Engineer: How does an antibody grip a mostly helical surface where acids and lysines crowd among tyrosines and small nonpolar patches? The target is a spore coat protein from Clostridia, possibly just one domain.

Target: MANQKQQIAVKNLLSLNDILGAEKLCYEKLEAYIEQAKDKELIALLTDLKQSAQAHYGAVYNYLKSHQQ

Starting Fv: VH: QVQLVESGGGVVQPGRSLRLSCAASGFTFSDYSMHWVRQAPGKGLEWVAVMRYDNLEEDYVDSVKGRFTISRDNSKNTLYLQMNRLRAEDTAVYYCARRKKKTFWDYNPSKYYGLDVWGQGTTVTVSS VL: DIQMTQSPSSLSASVGDRVTITCRASQGIVFQLGWYQQKPGKAPKRLIYADDNLESGVPSRFSGSGSGTEFTLTISSVQPEDFVTYYCLQSDSFPYTFGGGTKVEIK

This is the structural model for those sequences.
């Protein structure tokens, strides 16, 4: 859904930047945890979580880029 | 001296099999995930498969799933690619490449990304 | 799957020119975009890792920039040995995907 306003409130922009940073950190941690894990079920779970973090990062990134001035 | 040397390429008919090997030296093999990347004549690079540093997980590009099997023997510092039911579109130079496993205490994780060392490649030709 | 769109597919330059090659990702790349050089008949060689880090032993005329979905390899003053092919690679998720390549040719 397109945002008709090209500008977002400063508070909302700061919140989205915080979320972007959190998703990046989550992705980085999950990559390391996957590489240390030895249990295949745990590896599968962590991999699903990593893919979700990557997708969330991408979505927030694209939203912020499309609303830059 | 870090080195990866591929072998096992050749000319085969469609439907046949080949087994590629990649001999590693100069580094701790079990610290690295190992990858196969191929390049068809005159074409770009295509990632094919990965085997995790400890043999626990592997993955493949969709076009080779069910036909190719990646494996490694850490006691022999060797990576393998078993290629079954070969097709003409599998014709390529096959490279092996490495990526260092990531750790919990990685303040600068950037050095563990991508494929840092590649072998010279081995040529597979599938033709009738 | 993450699609990598590399442009241009080829370009012509003279020795000393500034050369710019671009890769765009179909979704955000966290920080796992690399740049590779391939000379004819040789294996690829990594130039840039993690978006903008120069590999040891690579001349300082090479630089990487960008983040998220748009990444650029720049050669500040192209030299005779640089007229070869370049690829980007995303290694955020499997399958790893390369850009289509850019052949840099002498004008």
């Amino acid at each position: 859904m397109a945002n008709q306003k090209q500008q977002i409130a400063v508070k909302n922009l700061l919140s989205l930047n915080d979320i972007l940073g959190a998703e990046k950190l989550c992705y980085e941690k999950l990559e390391a945890y996957i590489e240390q894990a030895k249990d295949k079920e745990l590896i599968a779970l962590l991999t699903d979580l990593k893919q979700s973090a990557q997708a969330h990062y991408g979505a927030v990134y694209n939203y912020l880029k499309s609303h830059q001035q | 001296q870090v080195q990866l040397v591929e072998s096992g390429g050749g000319v085969v008919q469609p439907g046949r099999s080949l087994r590629l090997s990649c001999a590693a030296s100069g580094f701790t093999f079990s610290d690295y995930s190992m990858h196969w990347v191929r390049q068809a004549p005159g074409k770009g690079l295509e990632w094919v498969a990965v085997m995790r540093y400890d043999n626990l997980e592997e993955d493949y590009v969709d076009s080779v799933k069910g036909r190719f099997t990646i494996s490694r023997d850490n006691s022999k510092n060797t990576l393998y690619l078993q290629m079954n039911r070969l097709r003409a579109e599998d014709t390529a130079v096959y490279y092996c490449a490495r990526r260092k496993k990531k750790t919990f205490w990685d303040y600068n994780p950037s050095k563990y990304y991508g494929l840092d060392v590649w072998g010279q490649g081995t040529t597979v030709t599938v033709s009738s | 799957d993450i699609q990598m769109t590399q442009s241009p597919s080829s370009l012509s330059a003279s020795v000393g020119d500034r050369v710019t090659i671009t890769c765009r990702a179909s979704q955000g790349i966290v920080f796992q975009l690399g740049w590779y050089q391939q000379k004819p008949g040789k294996a690829p060689k990594r130039l840039i890792y993690a978006d903008d880090n120069l590999e040891s032993g690579v001349p300082s005329r090479f630089s990487g920039s960008g983040s998220g979905t748009e990444f650029t390899l720049t050669i500040s003053s192209v030299q005779p040995e640089d007229f070869v092919t370049y690829y980007c690679l995303q290694s955020d998720s499997f399958p790893y995907t390369f850009g289509g390549g850019t052949k840099v040719e002498i004008k």

Analyst: It has to balance charge pairing, hydrogen bonding and packing. All structures and binding effects here are model predictions, and experiments might disagree. Numbering runs sequentially along each chain. Binder residues carry VH or VL, and the rest are the target's.

Engineer: What does VH Arg52Phe + VL Asp92Phe do? The arginine, in CDR-H2, hydrogen-bonds to the Ile34 and Ala37 backbone, and the aspartate's backbone, in CDR-L3, bonds to Tyr27.

Analyst: This mutant is a poorer predicted binder than the start, with no reliable placement. Phenylalanine cannot replace arginine's hydrogen bonds, though either substitution could be responsible.

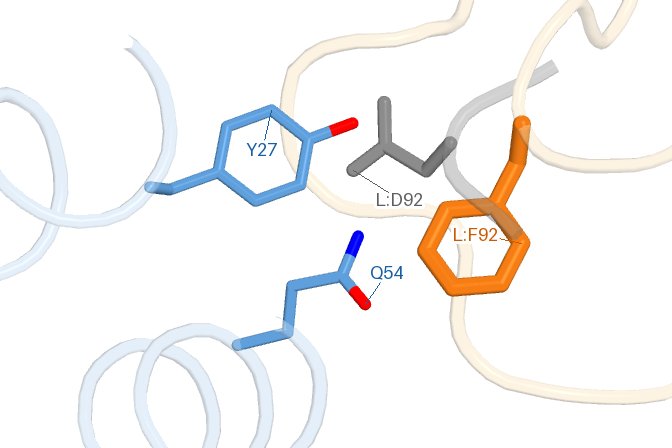
VL Asp92Phe beside Tyr27 and Gln54, with the old side chain gray, the new one orange and target residues blue. In every panel, a dashed line is a polar contact in that particular model; the description keeps to bonds found in a majority of the models.

Engineer: And VH Asp54Val + VH Phe104Ser? The aspartate pairs with Lys38, while the phenylalanine, in CDR-H3, rests on Ala32, Tyr33 and Gln36.

Analyst: It is predicted to bind worse, again without a dependable pose. Giving up a salt bridge and a broad nonpolar contact together may be too much.

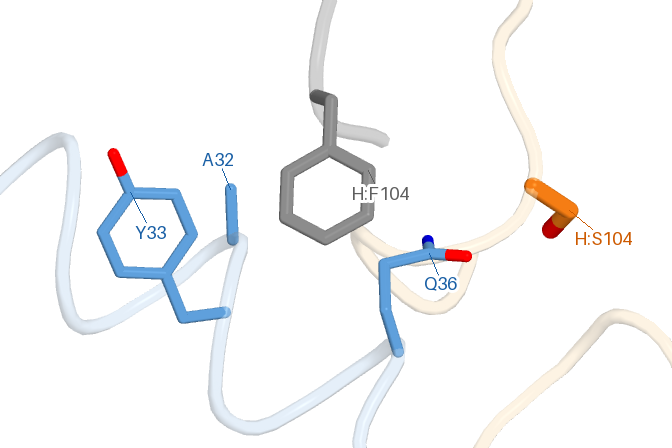
VH Phe104Ser laid onto the earlier pose, near Ala32, Tyr33 and Gln36.

Engineer: What about VH Glu57Ile + VL Asp92Asn? The glutamate lies against Ile43, and the aspartate has that backbone bond to Tyr27.

Analyst: This one is expected to be a stronger binder and becomes the current lead. VL Asn92 hydrogen-bonds to Gln54, while VH Ile57 finds no consistent partner. Shedding two negative charges may suit this glutamate-bearing face.

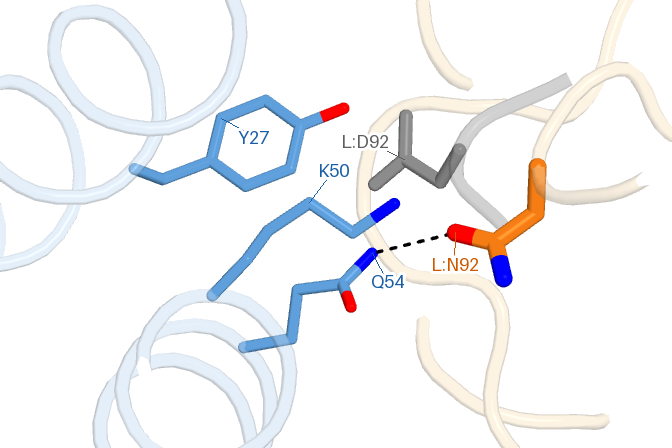
VL Asp92Asn with Tyr27, Lys50 and Gln54.

Engineer: Take VH Lys102Pro + VL Asn92Asp. The lysine lies along Glu28, Glu31 and Ala32, and the asparagine bonds to Gln54.

Analyst: By the model, it is far less likely to bind, and its placement is uncertain. Proline constrains CDR-H3 and aspartate restores a negative charge, so either might hurt.

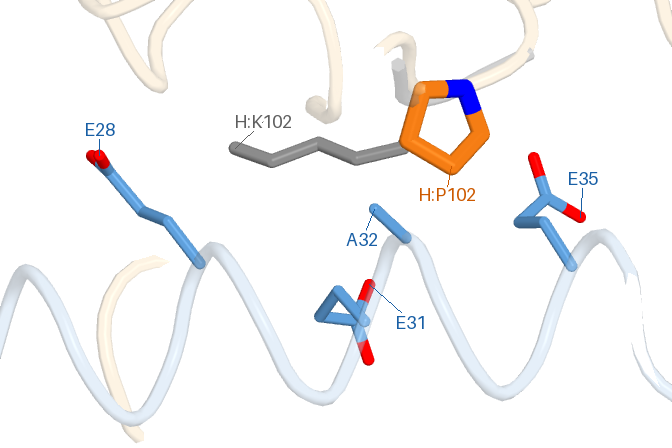
VH Lys102Pro laid onto the earlier pose, near Glu28, Glu31, Ala32 and Glu35.

Engineer: What if the pair is VH Lys101Arg + VH Lys102Pro? The first lysine only grazes Glu35, and the second covers Glu28, Glu31 and Ala32.

Analyst: Predicted binding is about level with the current lead, which stays. VH Arg101 forms a salt bridge with Glu35 and the proline touches Glu31, but CDR-H2 loses bonds to the target backbone. Proline is tolerated here, so either the arginine compensates or VL Asp92 explains the previous drop.

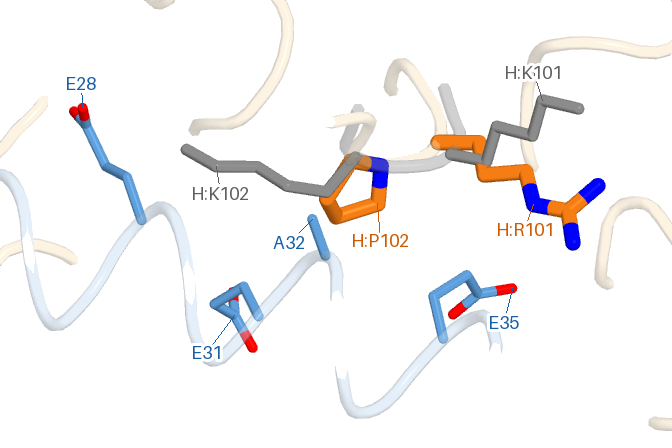
VH Lys101Arg + VH Lys102Pro with Glu28, Glu31, Ala32 and Glu35.

Engineer: How about VH Thr103Tyr + VL Val30Tyr? The threonine brushes Ala32. The valine, in CDR-L1, contacts Gln54 and Tyr57, with a backbone bond to Gln54.

Analyst: It is expected to bind about as well, so neither is kept. VH Tyr103 stays peripheral, and VL Tyr30 trades Gln54 for Gly58 while keeping Tyr57. The larger rings seem to add little.

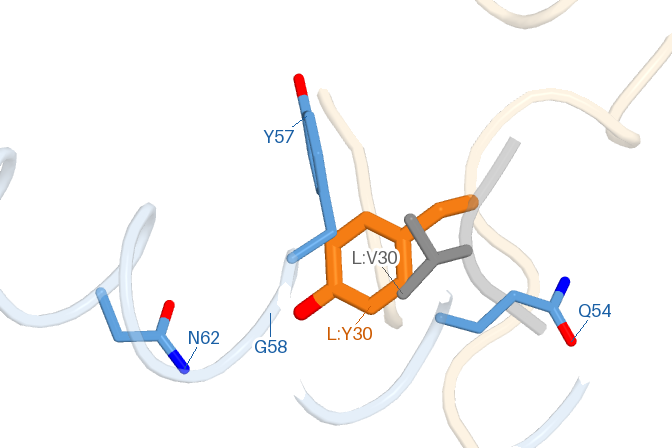
VL Val30Tyr with Gln54, Tyr57, Gly58 and Asn62.

Engineer: Consider VH Lys102Ile + VL Gln32Arg. The lysine spans Glu28, Glu31 and Ala32, and the glutamine hydrogen-bonds to Tyr27.

Analyst: That is a better predicted binder, and both carry forward. VL Arg32 keeps the Tyr27 bond and adds a salt bridge to Glu31. VH Ile102 packs against Glu31 and Ala32, its backbone bonding to Glu35, which also pairs with VH Arg99. Plausibly, packing and charge pairing each get a better-suited side chain.

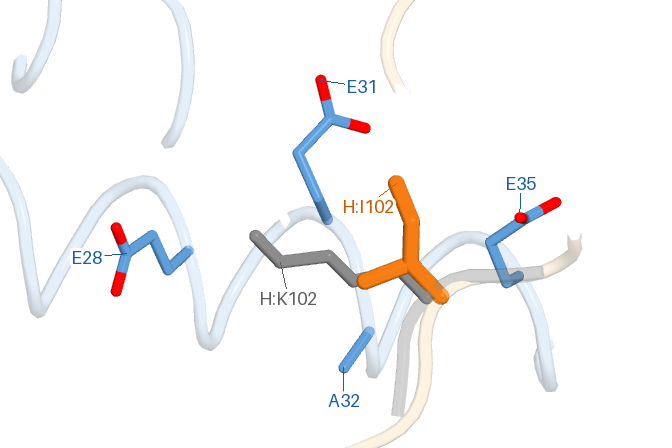
VH Lys102Ile with Glu28, Glu31, Ala32 and Glu35.

Engineer: And VH Phe104Tyr + VH Pro109Asp? The phenylalanine covers Ala32, Tyr33 and Gln36 and bonds to Lys29 through its backbone. The proline rests on Glu28.

Analyst: Predicted binding hardly changes, and the current lead stands. The tyrosine only skims Lys29 and Ala32, and the aspartate has no lasting contact. The contacts don't explain why this costs so little.

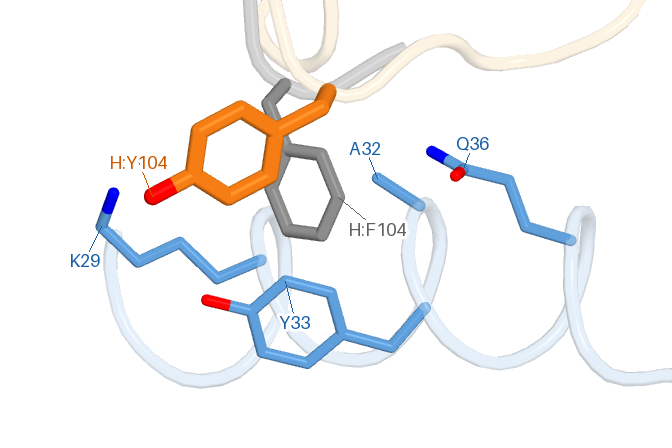
VH Phe104Tyr with Lys29, Ala32, Tyr33 and Gln36.

Engineer: What happens with VH Ile102Tyr + VL Ile29Leu? The first isoleucine meets Glu31, Ala32 and Glu35, and the second just reaches Gln54.

Analyst: A weaker binder is expected. The tyrosine keeps Glu31 and Glu35, but both it and VH Phe104 are off Ala32, and the leucine makes no steady contact. The ring may be too bulky there, though the leucine could contribute.

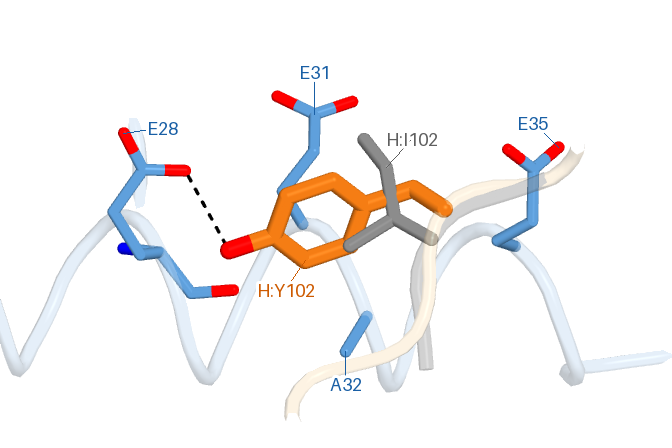
VH Ile102Tyr with Glu28, Glu31, Ala32 and Glu35.

Engineer: Then VH Arg52Met + VH Leu56Gly? The arginine bonds to the backbone of Ile34, Glu35 and Ala37, and the leucine leans on Lys38.

Analyst: It is predicted to bind far worse, with no trustworthy pose. Arginine probably caps exposed carbonyls where the helix ends, which methionine cannot do, and glycine offers Lys38 no side chain.

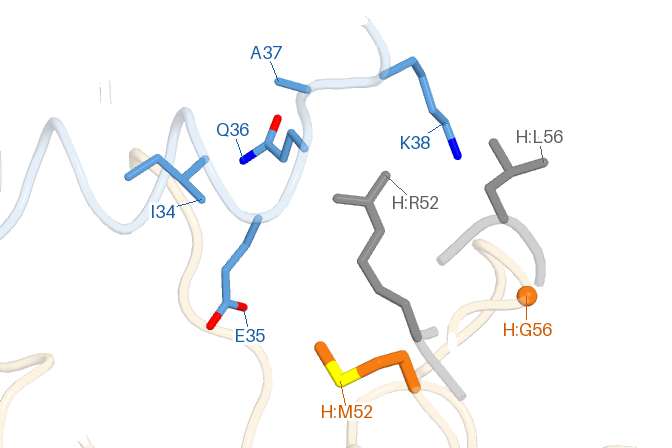
VH Arg52Met + VH Leu56Gly with the target stretch from Ile34 to Lys38.

Engineer: What of VH Leu56His + VL Ser93Leu? The leucine touches Lys38, while the serine has no regular partner.

Analyst: The model makes it more likely to bind, and it becomes the current lead. The histidine stays against Lys38, and VL Leu93 packs onto Gln51. Alongside, VL Gln27 bonds to Gln51, VL Asn92 bonds to Lys50, and VH Ile57 meets Lys40. The wider footprint probably helps, though credit cannot be divided.

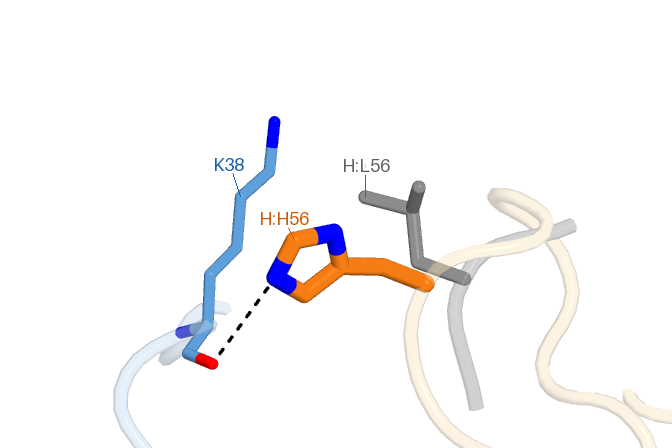
VH Leu56His beside Lys38.

Engineer: How does VH Phe104Leu + VL Phe31Tyr fare? The first ring covers Ala32, Tyr33 and Gln36, and the second Lys24, Tyr27 and Tyr57.

Analyst: It is a much poorer predicted binder. The leucine retains Ala32 and Tyr33, but VL Tyr31 keeps only Lys24, and VH Tyr113 leaves Tyr27. The added hydroxyl may fit badly between the target's tyrosines, although the leucine is not cleared.

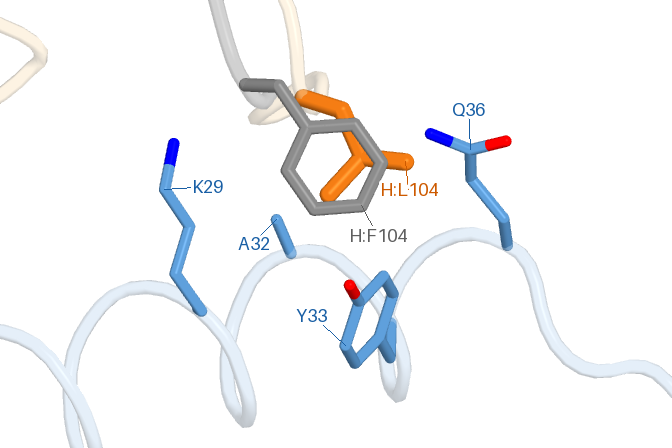
VH Phe104Leu with Lys29, Ala32, Tyr33 and Gln36.

Engineer: And VH Ile57Leu + VL Asn92Gly? The isoleucine sits on Lys40 and Ile43, and the asparagine bonds to Lys50 and Gln54.

Analyst: This mutant is expected to be a weaker binder. The leucine scarcely reaches Ile43, and the glycine bonds only through its backbone, to Tyr27 and Lys50. Looser packing and the missing amide could both matter.

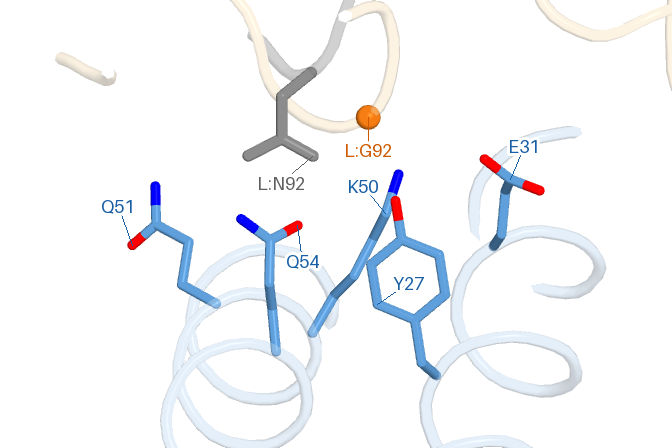
VL Asn92Gly with Tyr27, Glu31, Lys50, Gln51 and Gln54.

Engineer: What about VH Tyr53Phe + VH Phe104Met? The tyrosine bonds to the Glu35 backbone, and the phenylalanine lies over Ala32, Tyr33 and Gln36.

Analyst: It is predicted to bind about equally well and is not adopted. VH Phe53 packs against Glu35, and the methionine covers Lys29, Ala32 and Tyr33. Neither that hydroxyl nor a ring at VH 104 appears essential.

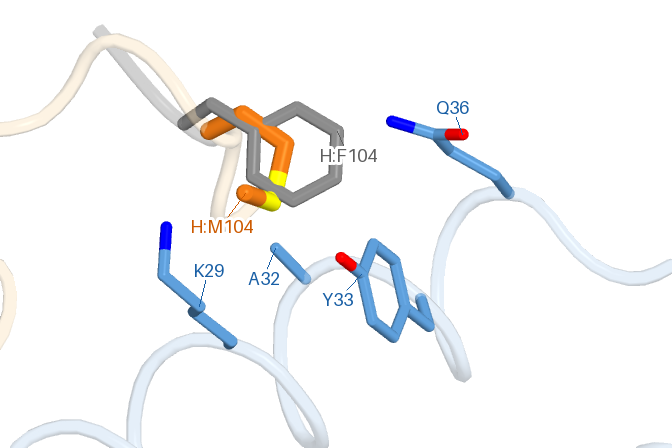
VH Phe104Met with Lys29, Ala32, Tyr33 and Gln36.

Engineer: Take VH His56Gly + VL Leu93Ser. These residues rest on Lys38 and Gln51, respectively.

Analyst: The result is far less likely to bind, by the model. Neither replacement holds a contact, and VH Ile57 leaves Lys40 and Ile43, suggesting that glycine loosens CDR-H2. Still, a pose survives. This sequence differs from the VH Met52 mutant only at that position, which argues for arginine as an anchor.

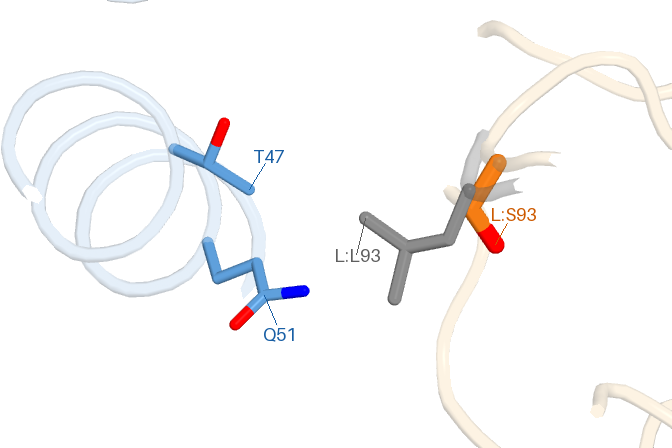
VL Leu93Ser with Thr47 and Gln51.

Engineer: And VH Ile57Leu + VL Phe31Gly? The isoleucine contacts Lys40 and Ile43, and the phenylalanine Lys24, Tyr27 and Tyr57.

Analyst: A much weaker binder is expected. The leucine keeps only Ile43, the glycine has no stable partner, and the pose shifts. The earlier VH Leu57 mutant falls less far, so losing the ring is the likelier main cause.

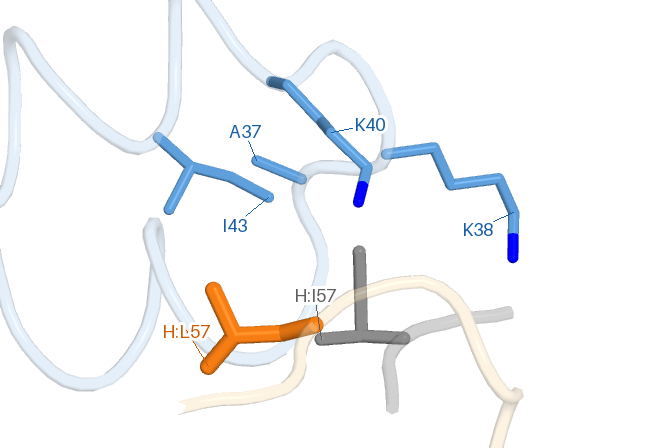
VH Ile57Leu with Ala37, Lys38, Lys40 and Ile43.

Engineer: Which design is best overall?

Analyst: The current lead, carrying VH Leu56His + VH Glu57Ile + VH Lys102Ile + VL Gln32Arg + VL Asp92Asn + VL Ser93Leu. It is a far better predicted binder than the start, with a confidently modelled interface.

Final Fv: VH: QVQLVESGGGVVQPGRSLRLSCAASGFTFSDYSMHWVRQAPGKGLEWVAVMRYDNHIEDYVDSVKGRFTISRDNSKNTLYLQMNRLRAEDTAVYYCARRKKITFWDYNPSKYYGLDVWGQGTTVTVSS VL: DIQMTQSPSSLSASVGDRVTITCRASQGIVFRLGWYQQKPGKAPKRLIYADDNLESGVPSRFSGSGSGTEFTLTISSVQPEDFVTYYCLQSNLFPYTFGGGTKVEIK

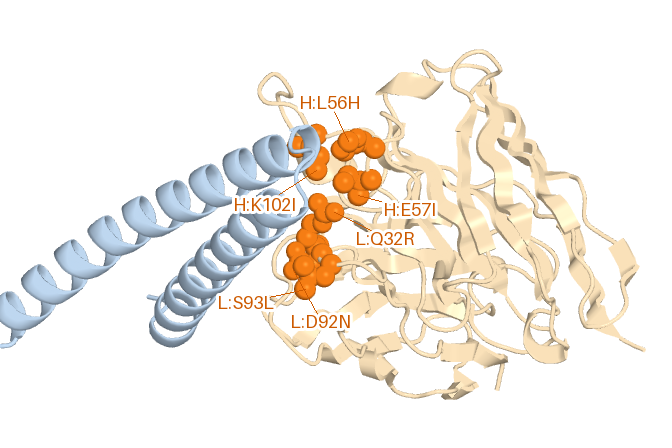
The whole final complex, target pale blue and binder pale orange, with side chains that differ from the start as orange spheres.

Engineer: So what does this target want?

Analyst: The predictions favor arginine at VH 52 for the backbone from Ile34 to Ala37, and arginines at VL 32 and VH 99 for Glu31 and Glu35. They favor a neutral amide at VL 92 for Lys50 and Gln54.

For packing, they prefer phenylalanine at VL 31 against Tyr27 and Tyr57, and a compact nonpolar residue at VH 102 over Ala32. VH His56, VH Ile57 and VL Leu93 cover Lys38, Ile43 and Gln51, while VH 104 accepts phenylalanine, methionine or tyrosine.

They disfavor replacing VH Arg52 with a nonpolar residue, glycine at VH 56 or VL 31, tyrosine at VL 31 or VH 102, and aspartate at VL 92. Because the substitutions come in pairs, most of these single-position preferences remain inferences.